Single-residue variants of a minibinder against the replication protein A 14 kDa subunit

Target, the replication protein A 14 kDa subunit from ants (Formicidae): MSDIRILGKRLAQRIGQEAIVLGRITEKSSDSKSAEITTTDDARINVTFLEPFDNTSGYIEVRGTVKSKSTMSCSSFVCFPPSMTKDFDSNGYNTMVNVRCAVGNQLEGVFYGD

Starting minibinder, 77 residues: MNLLELLKEMINTLFDAFDFVFEGKLKEAKSAFERFKNLVKQARDKMPESEKGRFDETTSVAERFLRKFIQKLKENQ

Predicted starting complex, target first:
């Protein structure tokens, strides 16, 4: 487990820090060294990769350094097989990531740097 | 464990289970999922009644989401 797994709209809070985000590839650059990822909470982020990559679609989990509210520099990634992400439940994933907020004030400070 | 410690452990275990699914580790994912469900029960027993409704709603969504992923991983093995 890691507390660096965040939803795409929270990238701005982690600029300069490591994060893990999940989304689907919605566009790839002509040199294959960058891609637009639409996250499970509908943020559009641009991810740059160390090496060109082959996938043009599908879900990808990206670990890397947040460069801005909408950009990341990828250090490692995992692409899901399509069979694992058929009819992907984005709301379920978002709820899972945010479960720490769902338990009220008891956890509020622990997960946000208190 | 007090309630805060139970909730932290519950959330850590949930994300461990999801990480195991990413890694293709079916046995570990199933074990962490069972532990997550047990921690949910323990935390629920210690929380004020006024908090149980929201807790149940959120944890049941997380449980269903993770169960579906574990089933998909099993089918791909």
């Amino acid at each position: 487990m890691s507390d660096i797994r965040i939803l795409g709209k929270r990238l701005a809070q982690r600029i300069g820090q490591e994060a893990i985000v999940l989304g689907r590839i919605t566009e790839k650059s002509s040199d294959s060294k960058s891609a637009e990822i639409t996250t499970t909470d509908d943020a559009r982020i641009n991810v740059t990769f160390l090496e060109p990559f082959d996938n043009t679609s599908g879900y990808i989990e990206v670990r890397g350094t947040v460069k801005s509210k909408s950009t990341m520099s990828c250090s490692s990634f995992v692409c899901f097989p399509p069979s694992m992400t058929k009819d992907f439940d984005s709301n379920g994933y978002n709820t899972m990531v945010n479960v720490r907020c769902a338990v009220g004030n008891q956890l509020e400070g622990v997960f946000y740097g208190d | 464990m007090n309630l805060l410690e139970l909730l932290k452990e519950m959330i850590n275990t949930l994300f461990d289970a999801f990480d195991f699914v990413f890694e293709g580790k079916l046995k570990e994912a199933k074990s962490a999922f069972e532990r997550f469900k047990n921690l949910v029960k323990q935390a629920r027993d210690k929380m004020p009644e006024s908090e149980k409704g929201r807790f149940d709603e959120t944890t049941s969504v997380a449980e269903r989401f993770l169960r579906k992923f574990i089933q998909k991983l099993k089918e791909n093995q």

The site centres on a target helix bearing Tyr93, Thr95, Met96, Val99 and Val103. On one side lie target Phe80, Met84 and Phe88, along with the charged Arg5 and Glu61, and on the other lies target Leu107. The binder covers this largely nonpolar surface with its helices 1 and 3. Nothing here is assayed; all structures and effects on binding are computed predictions. Each mutant carries one replacement and is compared with the parent sequence, the best design up to that point.

Mutant 1. For Phe65→Arg, the model expects binding to fall sharply. In the parent sequence, this helix 3 ring sits among target Phe88, Asp89, Gly92, Tyr93 and Met96. With arginine, the binder cannot be placed reliably, so its contacts are unknown. A charged side chain probably suits this mostly hydrophobic pocket poorly, and Phe65 stays.

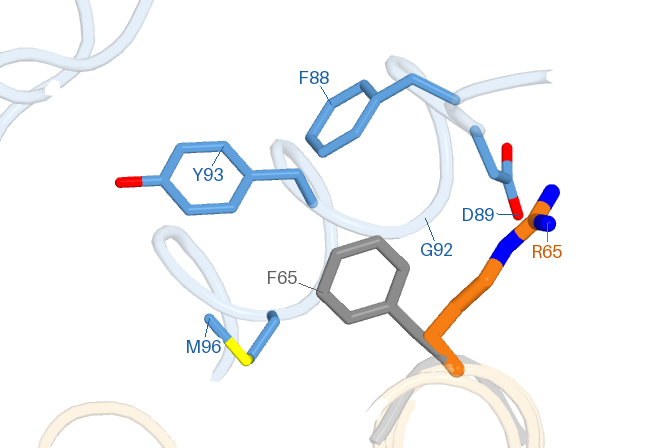
Phe65→Arg overlaid on the parent pose, with the old side chain gray, the new one orange, and target Phe88, Asp89, Gly92, Tyr93 and Met96 blue. Here and below, any dashes link polar atoms that lie close in one sampled model; the text follows the consensus of the predictions, so the two can differ.

Mutant 2. The binder is changed by Arg54→Lys, with no net effect on predicted binding. Arginine, on helix 3, only grazes target Ala102, whereas lysine rests against it. The charge is conserved and the closer contact brings no evident benefit, so the replacement is not kept.

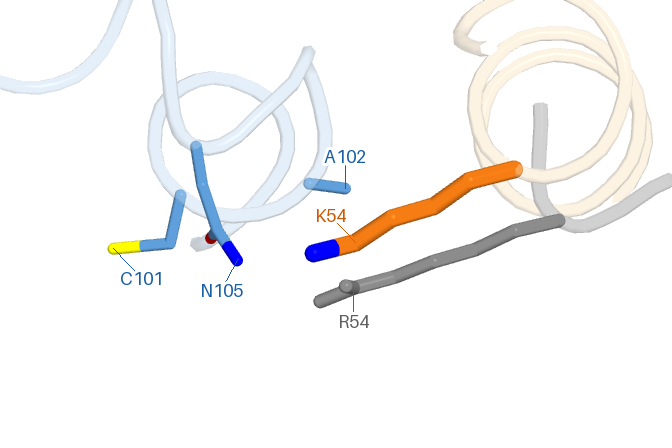
Arg54→Lys beside target Cys101, Ala102 and Asn105.

Mutant 3. As a result of Arg54→Glu, computed affinity is neither gained nor lost. The glancing contact with target Ala102 goes, and glutamate finds no lasting partner. Tolerance of either charge suggests that position 54 lies at the margin of the interface. Arg54 remains.

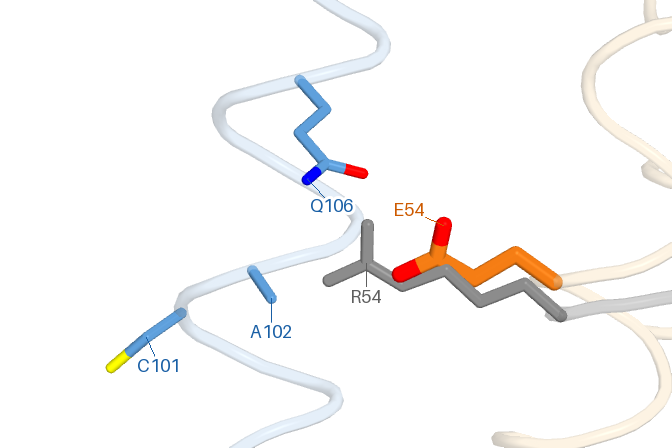
Arg54→Glu with target Cys101, Ala102 and Gln106.

Mutant 4. In the presence of Phe55→Tyr, modelled binding appears unaffected. Either ring reaches from helix 3 to target Val103, and the added hydroxyl gains no hydrogen bond to the target. The parent sequence is unchanged.

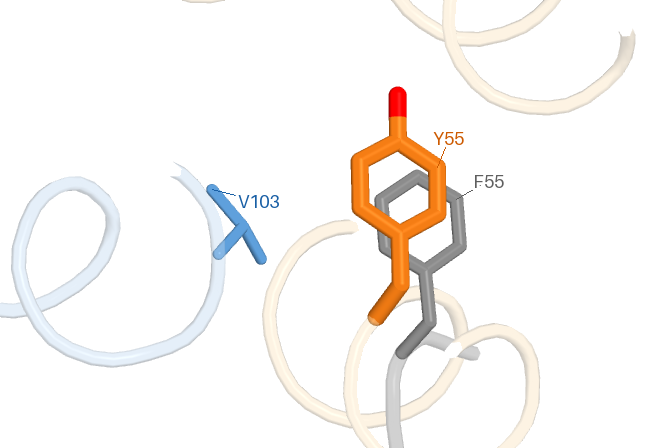
Phe55→Tyr next to target Val103.

Mutant 5. Were the binder to take on Thr58→Ile, the predicted result would be essentially no change in binding. Threonine, on helix 3, lies against target Val99 and Ala102, and isoleucine also reaches target Thr95. The extra nonpolar surface seems to add little here, and the replacement is set aside.

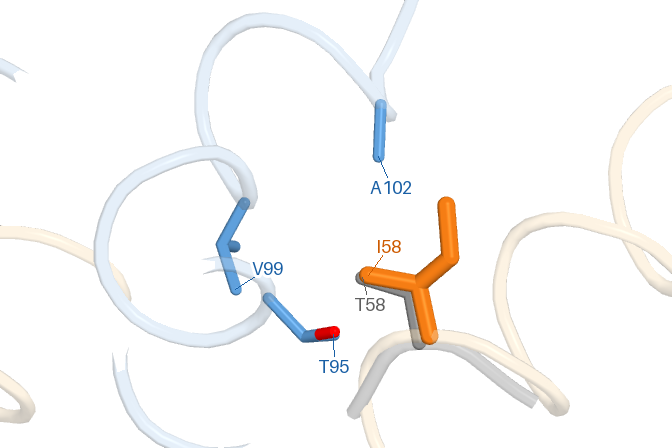
Thr58→Ile with target Thr95, Val99 and Ala102.

Mutant 6. For binding to the target, Phe18→His is predicted to be harmful. Phenylalanine, on helix 1, presses against target Arg5, Tyr93 and Met96. Histidine keeps the latter two contacts but meets Arg5 through a hydrogen bond, while binder Phe69 loses touch with target Phe88. The new bond may not make up for a smaller, more polar ring, and Phe18 is retained.

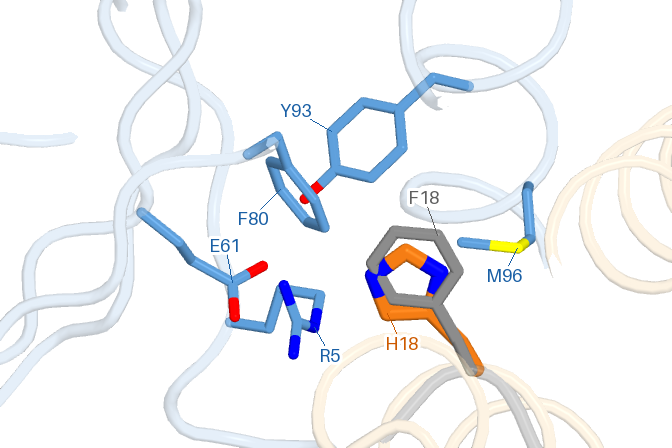
Phe18→His among target Arg5, Glu61, Phe80, Tyr93 and Met96.

Mutant 7. For Thr58→Val, the model expects binding to hold. Valine has nearly the shape of threonine and meets the same target residues, Val99 and Ala102, which suggests that the hydroxyl is dispensable. Binder Phe69 parts from target Phe80, and binder Leu73 from target Met84, at no evident cost. Thr58 stays.

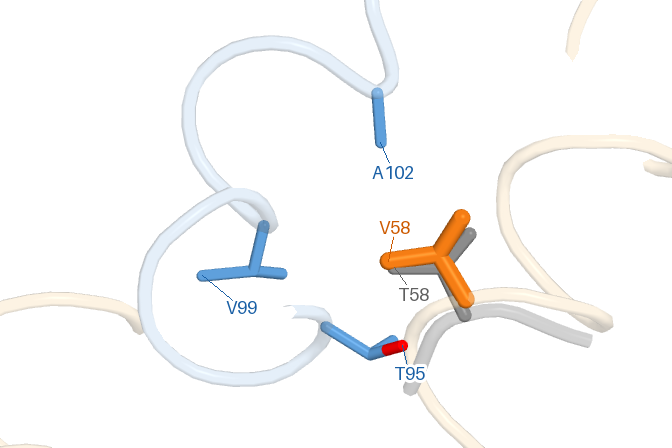
Thr58→Val with target Thr95, Val99 and Ala102.

Mutant 8. The binder is changed by Phe18→Tyr, and what follows is a predicted enhancement of binding. Tyrosine preserves the ring's contacts with target Arg5, Tyr93 and Met96 and adds a hydrogen bond to Glu61, on a target strand. Elsewhere, binder Lys68 gains a salt bridge with target Asp89, and binder Phe69 leaves target Phe88. Unlike histidine, tyrosine supplies a polar group while keeping the full-sized ring, which probably accounts for the gain. Tyr18 enters the parent sequence.

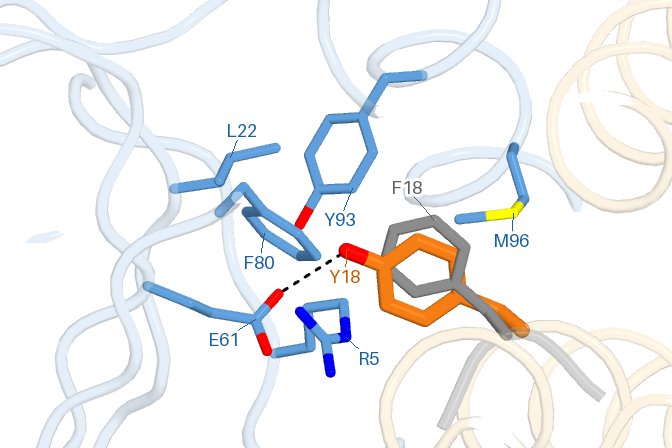
Phe18→Tyr among target Arg5, Leu22, Glu61, Phe80, Tyr93 and Met96.

Mutant 9. As a result of Phe69→Lys, much of the predicted affinity is lost. The helix 3 phenylalanine lies against target Phe80 and Met84, and no dependable binding orientation emerges with lysine. These aromatic and sulfur-containing neighbours likely favor a broad nonpolar face over a flexible, charged chain. Phe69 is retained.

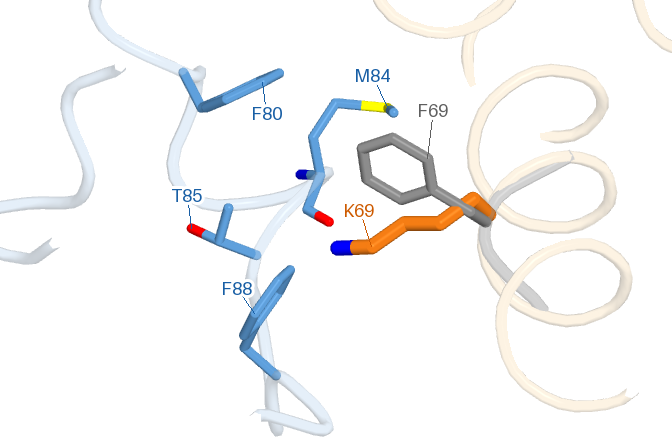
Phe69→Lys overlaid on the parent pose, with target Phe80, Met84, Thr85 and Phe88.

Mutant 10. In the presence of Leu73→Arg, modelled binding appears diminished. Both side chains contact target Met84 from helix 3, so the contacts alone do not explain the loss. One possibility is the cost of bringing a charge beside a nonpolar patch. Leu73 stays.

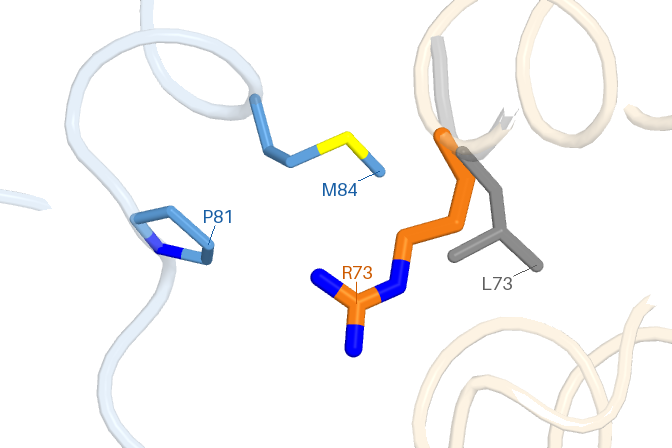
Leu73→Arg beside target Pro81 and Met84.

Mutant 11. Were the binder to take on Lys72→Asn, binding would be expected to stay about the same. Lysine, on helix 3, leans on target Met84 and hydrogen-bonds to the backbone of target Lys86. Asparagine does both and also bonds to the Met84 backbone. The binder shifts, bringing its Lys8, Phe15 and Phe55 against target Val103, Arg100 and Phe111, respectively, while its Leu7, Leu14 and Tyr18 leave target Val103, Val99 and Arg5. These gains and losses may cancel, and Lys72 remains.

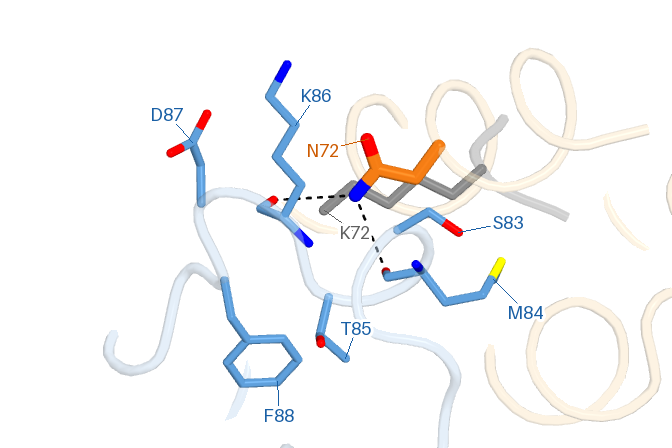
Lys72→Asn along the target segment from Ser83 to Phe88.

Mutant 12. For predicted binding, Thr58→Trp is detrimental. Tryptophan keeps the contact with target Val99 but exchanges target Ala102 for Val103. Binder Phe15 gains target Arg100, whereas binder Leu14, Phe55 and Ala62 lose target Val99, Val103 and Met96, respectively. Since valine and isoleucine are tolerated in the earlier parent, the likely problem is bulk that disturbs neighbouring contacts. The replacement is dropped.

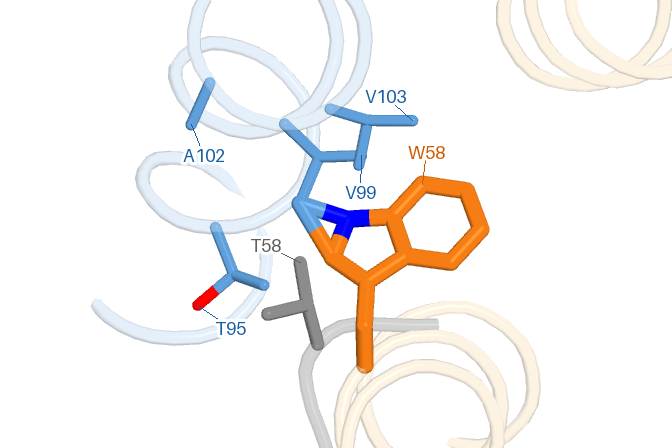
Thr58→Trp with target Thr95, Val99, Ala102 and Val103.

Mutant 13. For Asn76→Leu, the model expects binding to fall. Near the end of helix 3, asparagine touches target Met84 and hydrogen-bonds to target Ser83. Leucine keeps only the Met84 contact, and binder Phe55 also separates from target Val103. The missing hydrogen bond is a plausible cause, and Asn76 is kept.

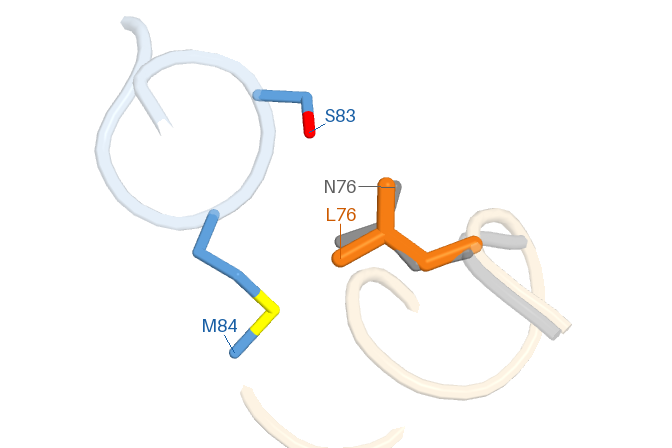
Asn76→Leu beside target Ser83 and Met84.

Mutant 14. The binder is changed by Lys8→Gln, and no net effect on computed binding follows. Although this helix 1 lysine touches target Val110 in the starting design, it has no persistent partner in the current parent sequence. Glutamine has none either, consistent with a peripheral position. Lys8 remains.

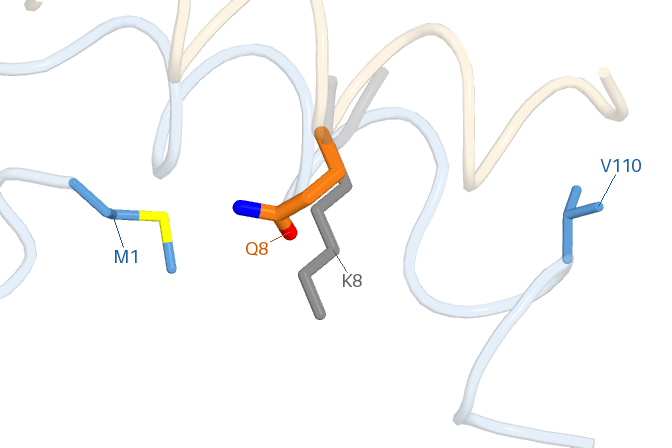
Lys8→Gln with target Met1 and Val110.

Mutant 15. As a result of Ala62→Ile, predicted affinity is gained. Alanine, on helix 3, reaches only target Met96, whereas isoleucine spans Thr95, Met96 and Val99 on the central target helix. Binder Phe15 and Tyr18 settle against target Arg100 and Glu61, respectively, although binder Leu7 and Phe55 lose target Val103 and binder Leu14 loses target Val99. The larger branched side chain probably fills space that a methyl group leaves open. Ile62 is carried forward with Tyr18.

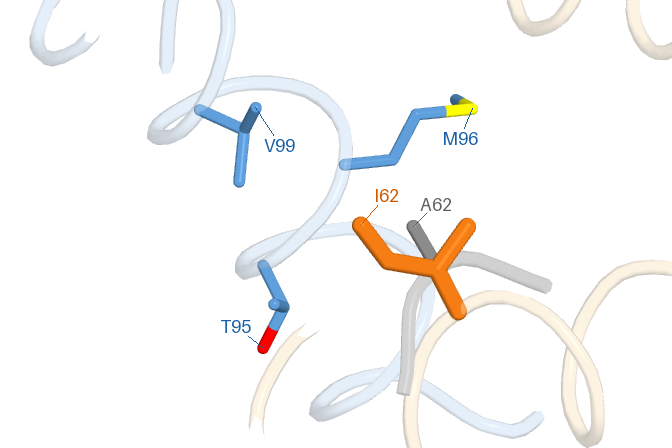
Ala62→Ile with target Thr95, Met96 and Val99.

Mutant 16. In the presence of Phe69→Arg, modelled binding appears greatly diminished. The parent ring still rests on target Phe80 and Met84, but the mutant yields no trustworthy complex. Together with the lysine result, this suggests that the patch does not accept a positive charge in place of the ring. Phe69 stays.

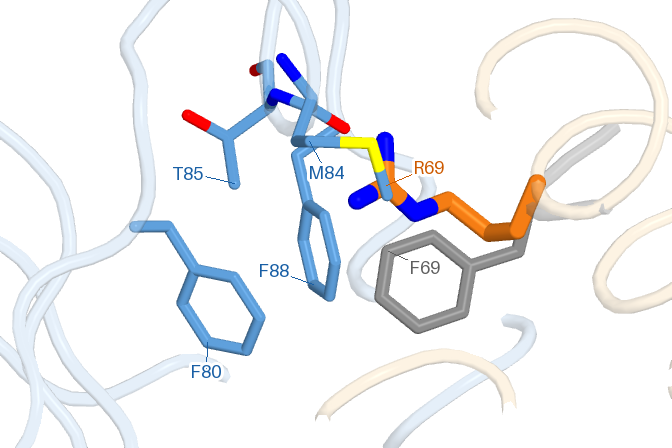
Phe69→Arg overlaid on the parent pose, with target Phe80, Met84, Thr85 and Phe88.

Mutant 17. Were the binder to take on Ile11→Thr, the expected result would be no appreciable change in binding. Isoleucine, on helix 1, contacts target Val99, Arg100 and Val103, while threonine reaches only Val99. Packing is also lost between binder Leu7, Tyr18 and Asn76 and target Leu107, Glu61 and Met84, respectively. The contacts do not explain why these losses are tolerated. Ile11 is retained.

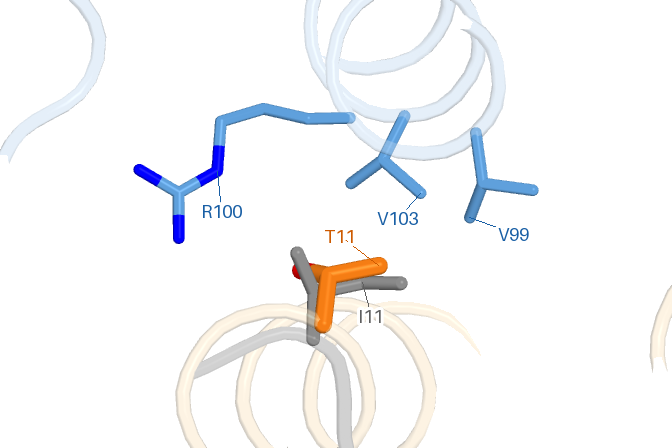
Ile11→Thr with target Val99, Arg100 and Val103.

Mutant 18. For binding to the target, Leu7→Phe is predicted to be inconsequential. Leucine, early in helix 1, touches target Leu107 and Phe111, whereas phenylalanine makes no sustained contact. This end of the interface may contribute little, and the parent sequence stands.

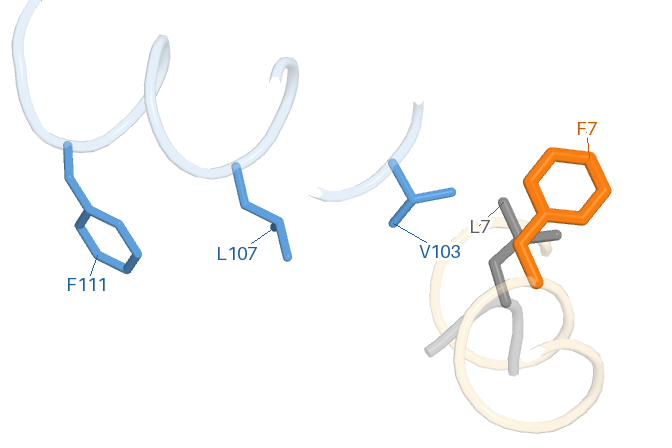
Leu7→Phe with target Val103, Leu107 and Phe111.

Mutant 19. For Phe22→Lys, the model expects binding to rise. The helix 1 phenylalanine lies against target Glu61, Val78 and Phe80. Lysine gives up Val78, still runs along Glu61 and Phe80, and forms a salt bridge with Glu61. It also comes close to the like charge of target Arg5. Elsewhere, binder Tyr18 loses its packing against target Glu61 while keeping the hydrogen bond, binder Lys68 loses its salt bridge with target Asp89, and binder Lys72 its bond to the target Lys86 backbone. Giving the Glu61 carboxylate a charged partner in place of a nonpolar ring seems to outweigh these costs, and Lys22 is adopted.

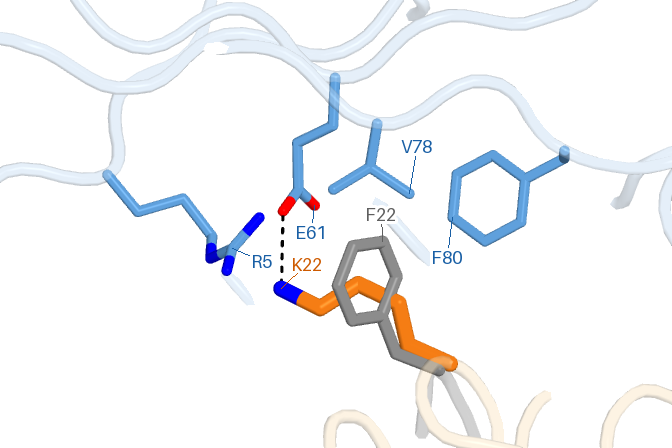
Phe22→Lys among target Arg5, Glu61, Val78 and Phe80.

The best design overall combines Phe18→Tyr, Ala62→Ile and Phe22→Lys. It ranks far above the starting design in predicted binding, and its interface is modelled with confidence.

Final sequence: MNLLELLKEMINTLFDAYDFVKEGKLKEAKSAFERFKNLVKQARDKMPESEKGRFDETTSVIERFLRKFIQKLKENQ

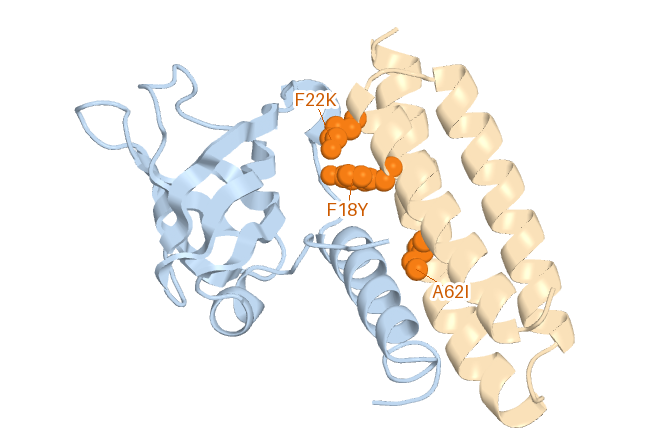
The whole final complex, with the target pale blue, the binder pale orange and the side chains that differ from the start as orange spheres.

Against this target, the predictions favor a hydrophobic face on binder helix 3. Binder Phe65 fills the pocket around target Phe88, Tyr93 and Met96, binder Phe69 covers target Phe80 and Met84, and binder Leu73 adjoins the same methionine. Positive charge is best avoided at these positions, above all at 65 and 69. Size is preferred selectively: binder position 62 does better with isoleucine than with alanine, whereas position 58 accepts threonine, valine or isoleucine but disfavors tryptophan. Binder Leu14 and Phe15 also contact target Met96, although no mutant tests them.

Polar groups are favored where they meet a specific partner and preserve packing. On helix 1, tyrosine at 18 and lysine at 22 both engage target Glu61, while the smaller histidine at 18 is disfavored despite its hydrogen bond. At binder position 76, an asparagine that bonds to target Ser83 is preferred to leucine. The replacements tried at binder positions 7, 8, 11, 54, 55 and 72 leave predicted binding about the same.